Biochemist: The surface this antibody Fv covers is a patch of loops, strands and helices on a Rieske domain-containing protein from Nitrososphaerota.

The target sequence: MLYPVCKIDDIKDNSMMLFKINHNGKILDIIIGKINQKLFACNNHCPHMGASLSKSELIPQDNRIICYLHDFEYDLFSGKLMKIPEQWQSQNQEWKKSGNLILYKVIESDDGRLSVDIH

The starting binder: VH: QVQLVQSGAEVKKPGSSVKVSCKASGYTGPNNIINWVRQAPGQGLEWMGEINLNILNTYYNEKFKAKATITADKSTSTAYMELSSLRSEDTAVYYCARGLPGFGHSFGYWGQGTTVTVSS VL: DIQMTQSPSSLSASVGDRVTITCRASQDIYGHLNWYQQKPGKAPKLLIYYASTLQSGVPSRFSGSGSGTDFTFTISSLQPEDIATYFCQQAYSDVVTFGGGTKVEIK

Structure prediction before any mutation:
Amino acid sequence: MLYPVCKIDDIKDNSMMLFKINHNGKILDIIIGKINQKLFACNNHCPHMGASLSKSELIPQDNRIICYLHDFEYDLFSGKLMKIPEQWQSQNQEWKKSGNLILYKVIESDDGRLSVDIH
Amino acid sequence: QVQLVQSGAEVKKPGSSVKVSCKASGYTGPNNIINWVRQAPGQGLEWMGEINLNILNTYYNEKFKAKATITADKSTSTAYMELSSLRSEDTAVYYCARGLPGFGHSFGYWGQGTTVTVSS
Amino acid sequence: DIQMTQSPSSLSASVGDRVTITCRASQDIYGHLNWYQQKPGKAPKLLIYYASTLQSGVPSRFSGSGSGTDFTFTISSLQPEDIATYFCQQAYSDVVTFGGGTKVEIK
Repeated sequence: MLYPVCKIDDIKDNSMMLFKINHNGKILDIIIGKINQKLFACNNHCPHMGASLSKSELIPQDNRIICYLHDFEYDLFSGKLMKIPEQWQSQNQEWKKSGNLILYKVIESDDGRLSVDIH
Repeated sequence: QVQLVQSGAEVKKPGSSVKVSCKASGYTGPNNIINWVRQAPGQGLEWMGEINLNILNTYYNEKFKAKATITADKSTSTAYMELSSLRSEDTAVYYCARGLPGFGHSFGYWGQGTTVTVSS
Repeated sequence: DIQMTQSPSSLSASVGDRVTITCRASQDIYGHLNWYQQKPGKAPKLLIYYASTLQSGVPSRFSGSGSGTDFTFTISSLQPEDIATYFCQQAYSDVVTFGGGTKVEIK
């Protein structure tokens, strides 16, 4: 299903916005942003422990987001975990476990309106 | 080395406001977040909210959202918390704090605290 | 919000005694539990983070353990300088919450 969210010009380069979307009676928190002029969309919940990624910083040089709580880094276009900080590398393997970002497709209309596709 | 230095003690009348500052130094990396924690006399600790000094995003504990306004001056690396419509129940020590690298809510660094006293 | 229930609220012990403080979270916090020491008139000091990891410079008589919802802080041999209030705190959710504190005194 396509959900309208904003216009592309509402999002500054190297920034993101949080949207709450009612999908089939459930509220999904989705971040939509630009990094180096490329659009991305992902679930707001960090795959590690569920921290809000909307509180996190982007790393434009690497096309990544660094989760504000534990500094785990994810690639914004593949969703893959790319880096765990040194402070976590010696920790229990179960507690270091992380999935990938849940990514969504962003669709731009001819007039610059953005919609997110959630199935 | 990370340091957090807070403004001095304040004595205020009910109904007034106060602005507490927290100057942060010794950190320049991502997720440059300052947290605010209050402690009423003889009471426990309450987290009030946080601000990222790099991007100026703020997040509040809902309990304090109507009372507190958290801001920052990026150029001076200083966080501020303004308390409005002061009441005697707002008498407390107000701390700023920063998390450890990789453990953002494990507060390894604290300011010295700012005592705010609200009395007539 | 995740509620943190800390017990006891106060205790008295002799120098050399083993002191145990417990903390229960209202839900699983996956080991994201911190312990702080606070002396009168001072800011809290982080002793233990991530349930059992000692902060740099903290004496080895302090330890933490636990998982899920149940956590324990231990002073293996109480010293006079350990007179303080101790707090647990969950670091799992976006909203930080603390336990009510345990005041530790010497008999």

What meets what?

Structural biologist: The heavy chain (HC) meets Lys55, Glu57, Tyr68, Leu69 and Asp71, the light chain (LC) meets Met49, Ser52 and His70, and both reach Trp88. Residues without a chain label are the target's, and numbering is sequential along each chain. All structures and outcomes here come from computation, not from an assay.

Biochemist: For the first trial, weaker or stronger: the binder with HC P101R?

Structural biologist: Stronger, by prediction. In CDR-H3, proline only grazes Asp71 and Gln87. Arginine lies against both and forms a salt bridge with Asp71, so reach and charge probably help. This becomes the parent sequence.

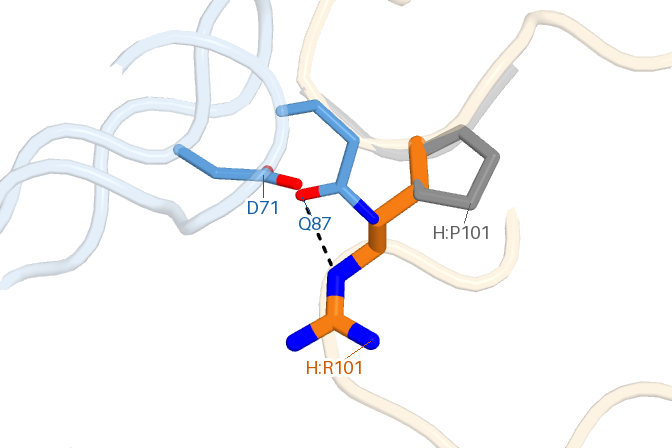
HC P101R beside Asp71 and Gln87, with the old side chain gray, the new one orange and target residues blue. Each close-up shows one of several predicted models, with close polar atoms joined by dashes; some don't hold up in repeat predictions, and the text doesn't count them.

Biochemist: Evaluate the effect of HC N54H + HC G102F + LC Y50R + LC D94P on affinity.

Structural biologist: Predicted affinity drops sharply, and no reliable pose emerges. In the parent sequence, HC Asn54 hydrogen-bonds to Glu57, the HC Gly102 backbone to Asp71 and Trp88, and LC Asp94 to Ser52, Lys55 and Tyr68. LC Tyr50 rests on Trp88 and Trp95. Any of these edits could be responsible.

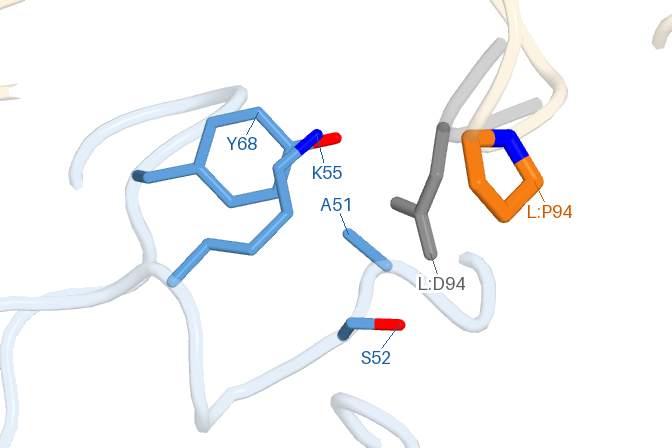
LC D94P, overlaid on the earlier pose, near Ser52, Lys55 and Tyr68.

Biochemist: With HC I55L + HC N57E + LC L33V + LC Y92L, how would the binder fare?

Structural biologist: Likely better, and this becomes the parent sequence. LC Leu92 in CDR-L3 settles against Met49, which tyrosine only brushed, a sensible hydrophobic pairing. HC Leu55 keeps isoleucine's contact with Glu57, HC Glu57 stays peripheral, and LC Val33 makes no lasting contact. No edit can take sole credit.

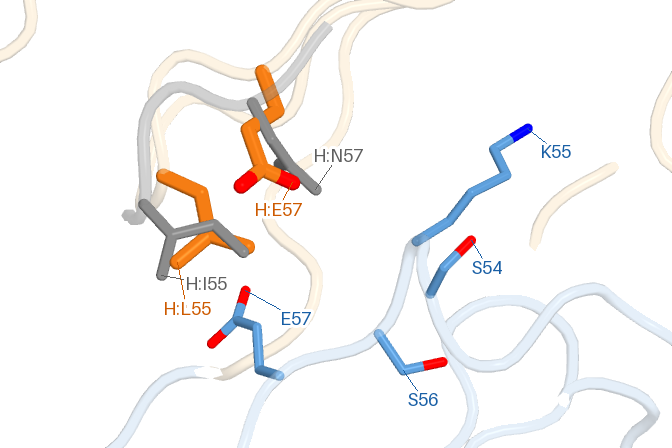
HC I55L + HC N57E near Ser54, Lys55 and Glu57.

Biochemist: What does HC N31K + HC G102N do to binding?

Structural biologist: It greatly weakens predicted binding, leaving the pose uncertain. HC Asn31 in CDR-H1 normally hydrogen-bonds to Glu57, Cys67 and Asp71 while resting on Tyr68. Lysine may be too long there, or a side chain at HC 102 may disturb the backbone bond to Asp71.

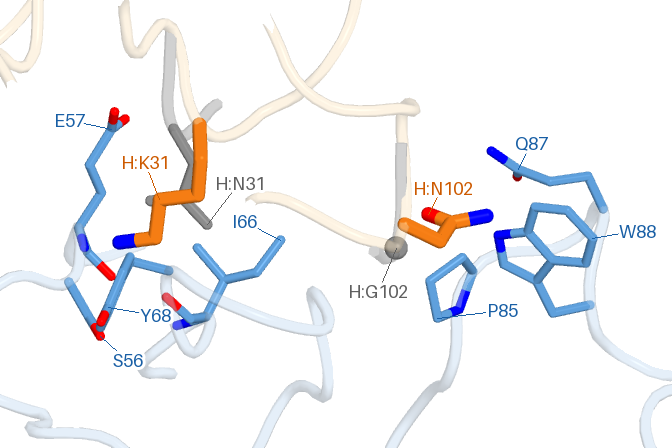
HC N31K + HC G102N, overlaid on the earlier pose, near Glu57, Tyr68 and Trp88.

Biochemist: Does HC E50D + HC H105F weaken or strengthen binding?

Structural biologist: It weakens modelled binding greatly. Yet HC Asp50 keeps the salt bridge to Lys55, and HC Phe105 lies on Tyr68 and Leu69 as histidine does. Nearby CDR-H3 contacts with Trp88 and Trp95 slip, but the cause is unclear.

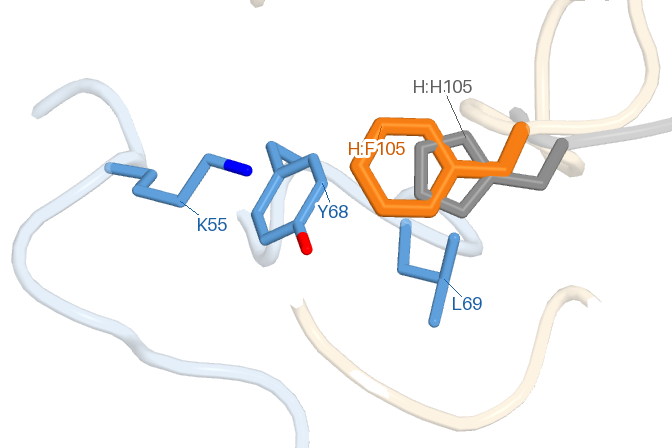
HC H105F beside Tyr68 and Leu69.

Biochemist: Weaker or stronger: HC E50D alone?

Structural biologist: Neither, in the prediction, so the parent sequence stays. The shorter acid still reaches Lys55 from CDR-H2. That points to HC H105F as the main problem in the previous trial.

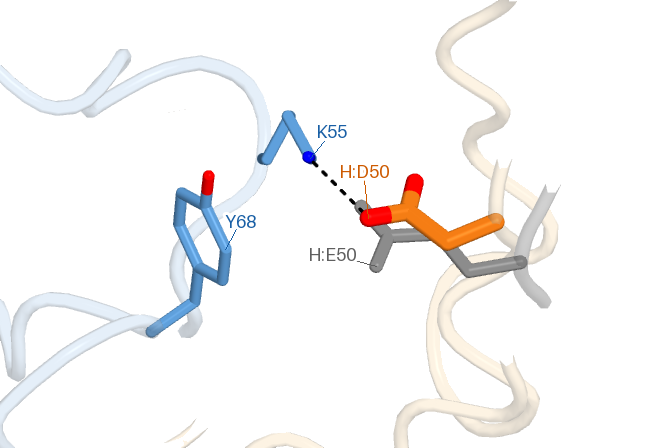
HC E50D near Lys55 and Tyr68.

Biochemist: Evaluate HC E50T + HC Y59K + HC G104L + LC Y50F.

Structural biologist: Computed affinity falls steeply. Lys55 loses both its salt bridge to HC 50 and its packing against HC 59, a plausible cause. HC Leu104 keeps the backbone bond to Leu69 and adds packing, and LC Phe50 touches Trp88 as well as Trp95, but their separate effects are unknown.

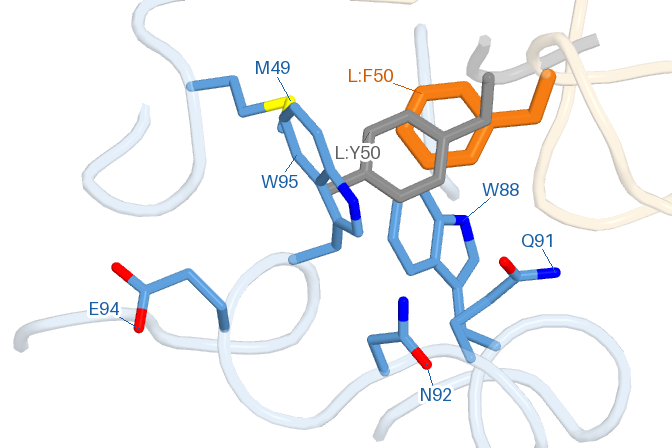
LC Y50F beside Trp88 and Trp95.

Biochemist: Were the binder to carry HC H105M, how would it fare?

Structural biologist: Likely far worse than the parent sequence. Methionine still touches Tyr68 and Leu69, but CDR-L3 loses contacts with Met49 and Ser52. Since phenylalanine also looks unfavorable, I infer that histidine's shape or polarity matters beyond hydrophobic packing.

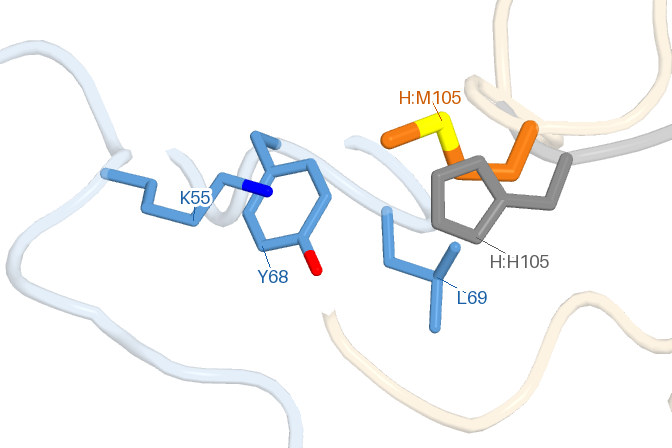
HC H105M beside Tyr68 and Leu69.

Biochemist: What does HC Y59Q + LC Y50E do?

Structural biologist: It weakens predicted binding. HC Gln59 stays against Lys55 and adds a hydrogen bond, but LC Glu50 in CDR-L2 only skims Trp95, where tyrosine packed. A carboxylate is probably a poor partner for that aromatic patch, though either edit may contribute.

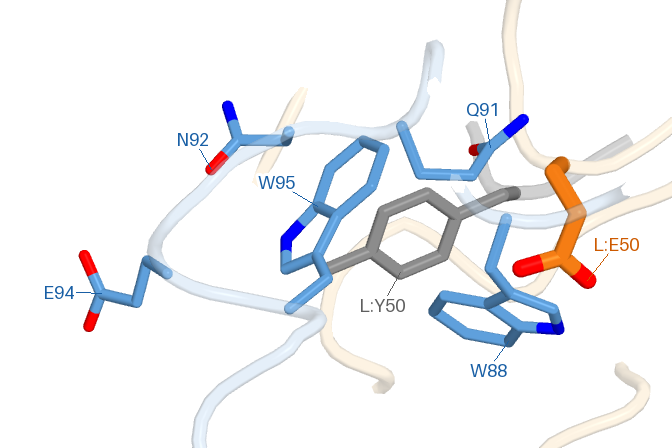
LC Y50E near Trp88, Gln91 and Trp95.

Biochemist: Does HC N31R + HC R101P + HC H105P + LC S93G weaken or strengthen binding?

Structural biologist: It weakens predicted binding severely, with no dependable pose. The edits remove HC Asn31's bonding amide, the arginine facing Asp71 and the histidine on Tyr68 and Leu69. Prolines could also reshape CDR-H3. LC Ser93 has no stable contact to lose.

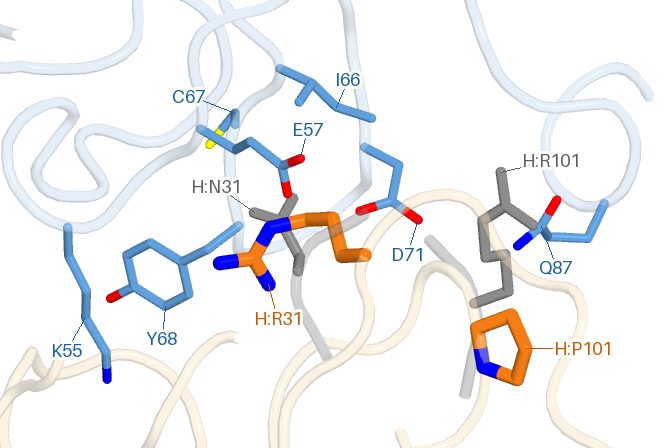
HC N31R + HC R101P near Glu57, Tyr68, Asp71 and Gln87.

Biochemist: Weaker or stronger: HC Y59W + LC H32L?

Structural biologist: Stronger, as modelled, giving a new parent sequence. Tryptophan offers Lys55 a broader aromatic face than tyrosine. In CDR-L1, leucine keeps Met49 but gives up histidine's hydrogen bond to His70. HC Arg101 also loses its salt bridge, while HC Phe103 shifts from Trp95 toward Gln87 and Gln91. Better packing may outweigh the lost bonds, but I cannot separate the edits.

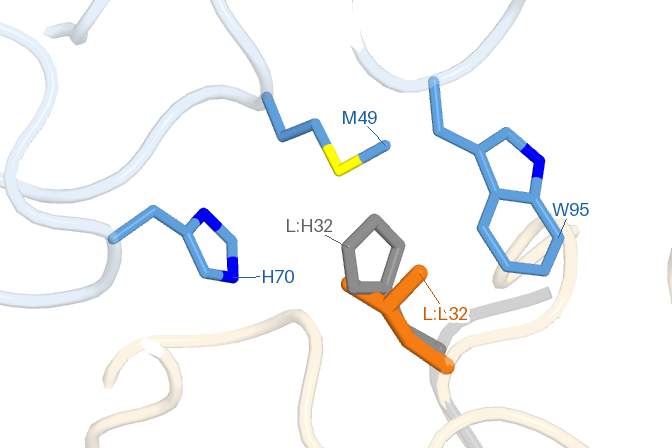
LC H32L near Met49 and His70.

Biochemist: Evaluate HC N31E + LC Y49W.

Structural biologist: Predicted affinity decreases sharply, and the binder has no convincing placement. LC Tyr49, in the framework, only grazes Gln91. Glutamate at HC 31 would put negative charge between Glu57 and Asp71, making it the likelier cause, though tryptophan's bulk could matter.

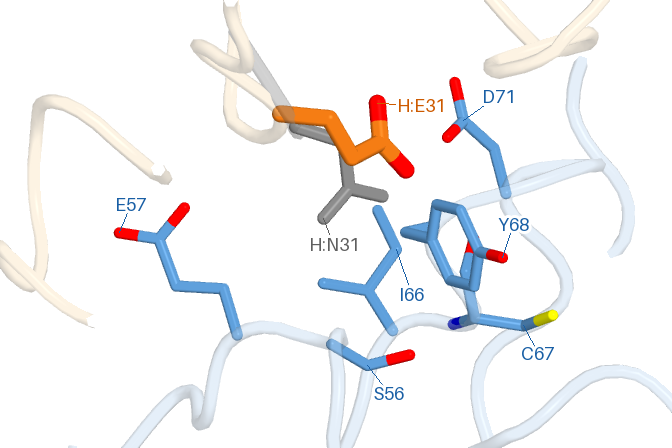
HC N31E near Glu57, Tyr68 and Asp71.

Biochemist: How would a binder carrying LC L32K fare?

Structural biologist: Likely worse than the parent sequence. Lysine still touches Met49 and HC Arg101 regains its salt bridge, but LC Asp94 loses packing against Ser52 and Lys55. A charged side chain probably suits the nonpolar Met49 less well than leucine.

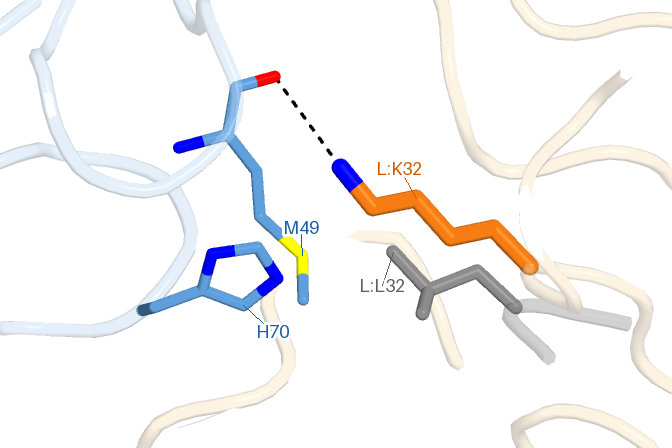
LC L32K beside Met49 and His70.

Biochemist: What does HC N31S + HC N52Y do?

Structural biologist: It weakens computed binding greatly, and the pose becomes unreliable. Both asparagines hydrogen-bond to Glu57. Serine may be too short to maintain HC Asn31's network, and tyrosine too bulky for HC 52 in CDR-H2.

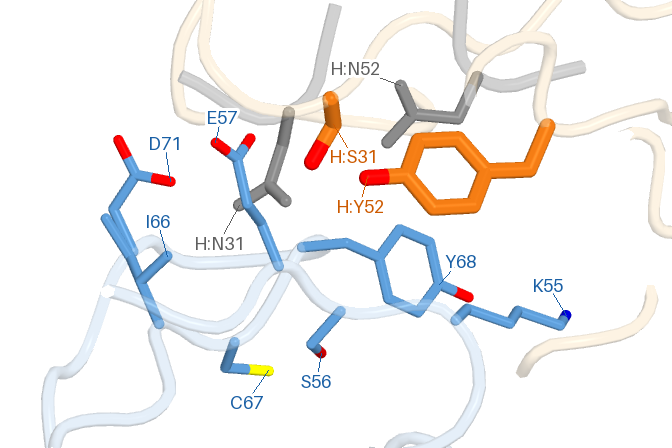
HC N31S + HC N52Y around Glu57, Cys67 and Asp71.

Biochemist: Does HC F103R + HC H105P weaken or strengthen binding?

Structural biologist: The prediction is much weaker binding. Arginine keeps Trp88 but loses phenylalanine's contacts with Gln87 and Gln91, while proline keeps Tyr68 but loses Leu69. The HC Gly102 bond to Asp71 goes too, suggesting that CDR-H3 sits less snugly.

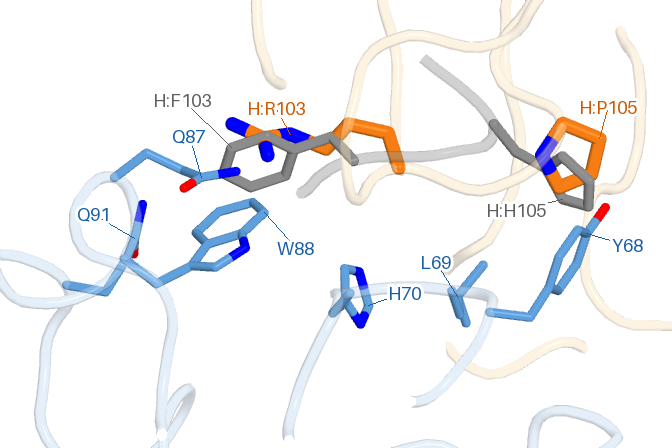
HC F103R + HC H105P near Tyr68, Leu69 and Trp88.

Biochemist: Weaker or stronger: HC N31M + HC N54F + HC F103M + HC G104K?

Structural biologist: Much weaker by prediction, without a trustworthy pose. Nonpolar side chains replace the amides bonding to Asp71 and Glu57, the ring against Trp88 disappears, and lysine may crowd the backbone bond to Leu69. The blame cannot be divided.

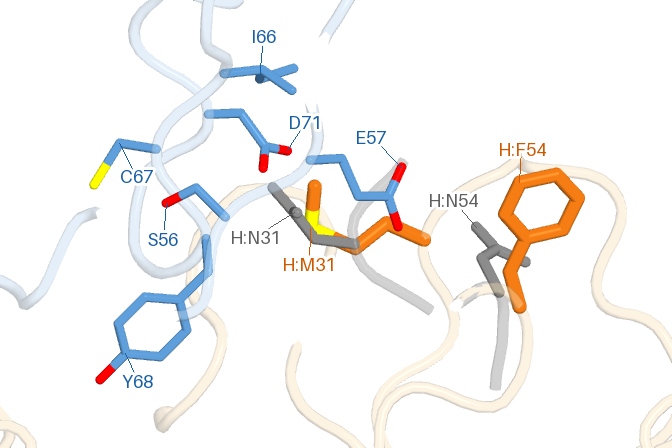
HC N31M + HC N54F, overlaid on the earlier pose, near Glu57, Tyr68 and Asp71.

Biochemist: Evaluate HC I33M + HC R101V + LC G31A + LC D94S.

Structural biologist: Modelled affinity decreases greatly. LC Ser94 loses aspartate's hydrogen bonds to Ser52 and Tyr68, and HC Val101 only brushes Gln87, where arginine packed. Those losses probably outweigh LC Ala31's new packing on Trp95. HC Met33 keeps isoleucine's contact with Tyr68.

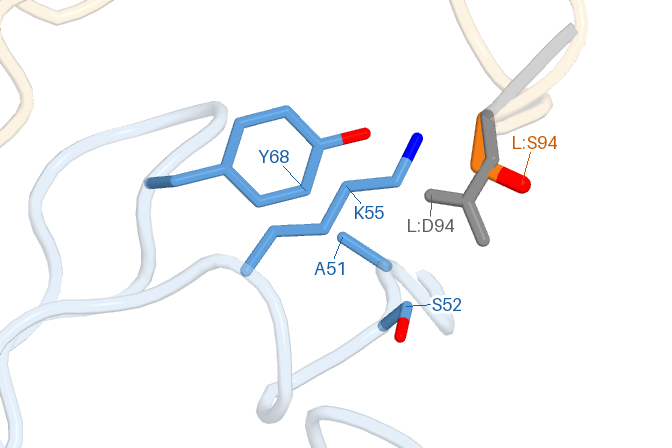
LC D94S near Ser52, Lys55 and Tyr68.

Biochemist: Which design comes out best overall?

Structural biologist: The one carrying HC I55L + HC N57E + HC Y59W + HC P101R + LC H32L + LC L33V + LC Y92L. It is predicted to bind far better than the start, with a confidently modelled interface.

Its sequence: VH: QVQLVQSGAEVKKPGSSVKVSCKASGYTGPNNIINWVRQAPGQGLEWMGEINLNLLETWYNEKFKAKATITADKSTSTAYMELSSLRSEDTAVYYCARGLRGFGHSFGYWGQGTTVTVSS VL: DIQMTQSPSSLSASVGDRVTITCRASQDIYGLVNWYQQKPGKAPKLLIYYASTLQSGVPSRFSGSGSGTDFTFTISSLQPEDIATYFCQQALSDVVTFGGGTKVEIK

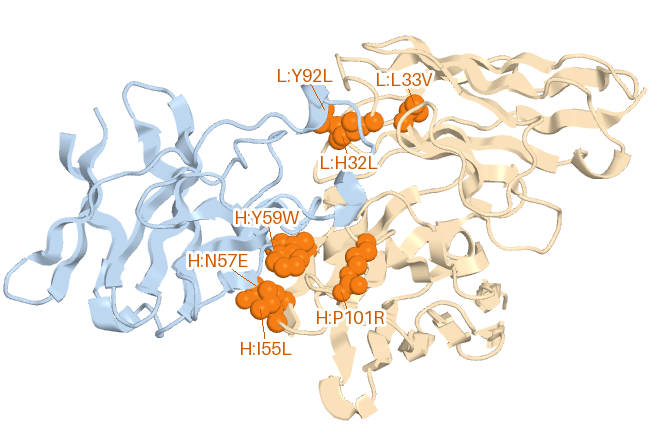
The final complex, target pale blue and binder pale orange, with side chains that differ from the start as orange spheres.

Biochemist: So what does this target want from a binder?

Structural biologist: The predictions favor asparagines at HC 31, 52 and 54 around Glu57, with HC Asn31 also reaching Cys67 and Asp71. Every design replacing HC Asn31 loses its pose, although always alongside other edits. Lys55 suits an acid at HC 50, glutamate or aspartate, and an aromatic ring at HC 59.

In CDR-H3, they favor arginine at HC 101, even though its salt bridge comes and goes, glycine at HC 102, phenylalanine at HC 103 against Trp88, and histidine at HC 105 against Tyr68 and Leu69. The best design also puts leucines at LC 32 and 92 against Met49, tyrosine at LC 50 against the tryptophans, and aspartate at LC 94 bonding to Ser52 and Tyr68.

They disfavor lysine at LC 32 and hydrophobic substitutes for HC His105. Less certainly, because the edits come in groups, they argue against charges facing the tryptophans and against stripping away the polar partners of Lys55, Glu57 or Ser52.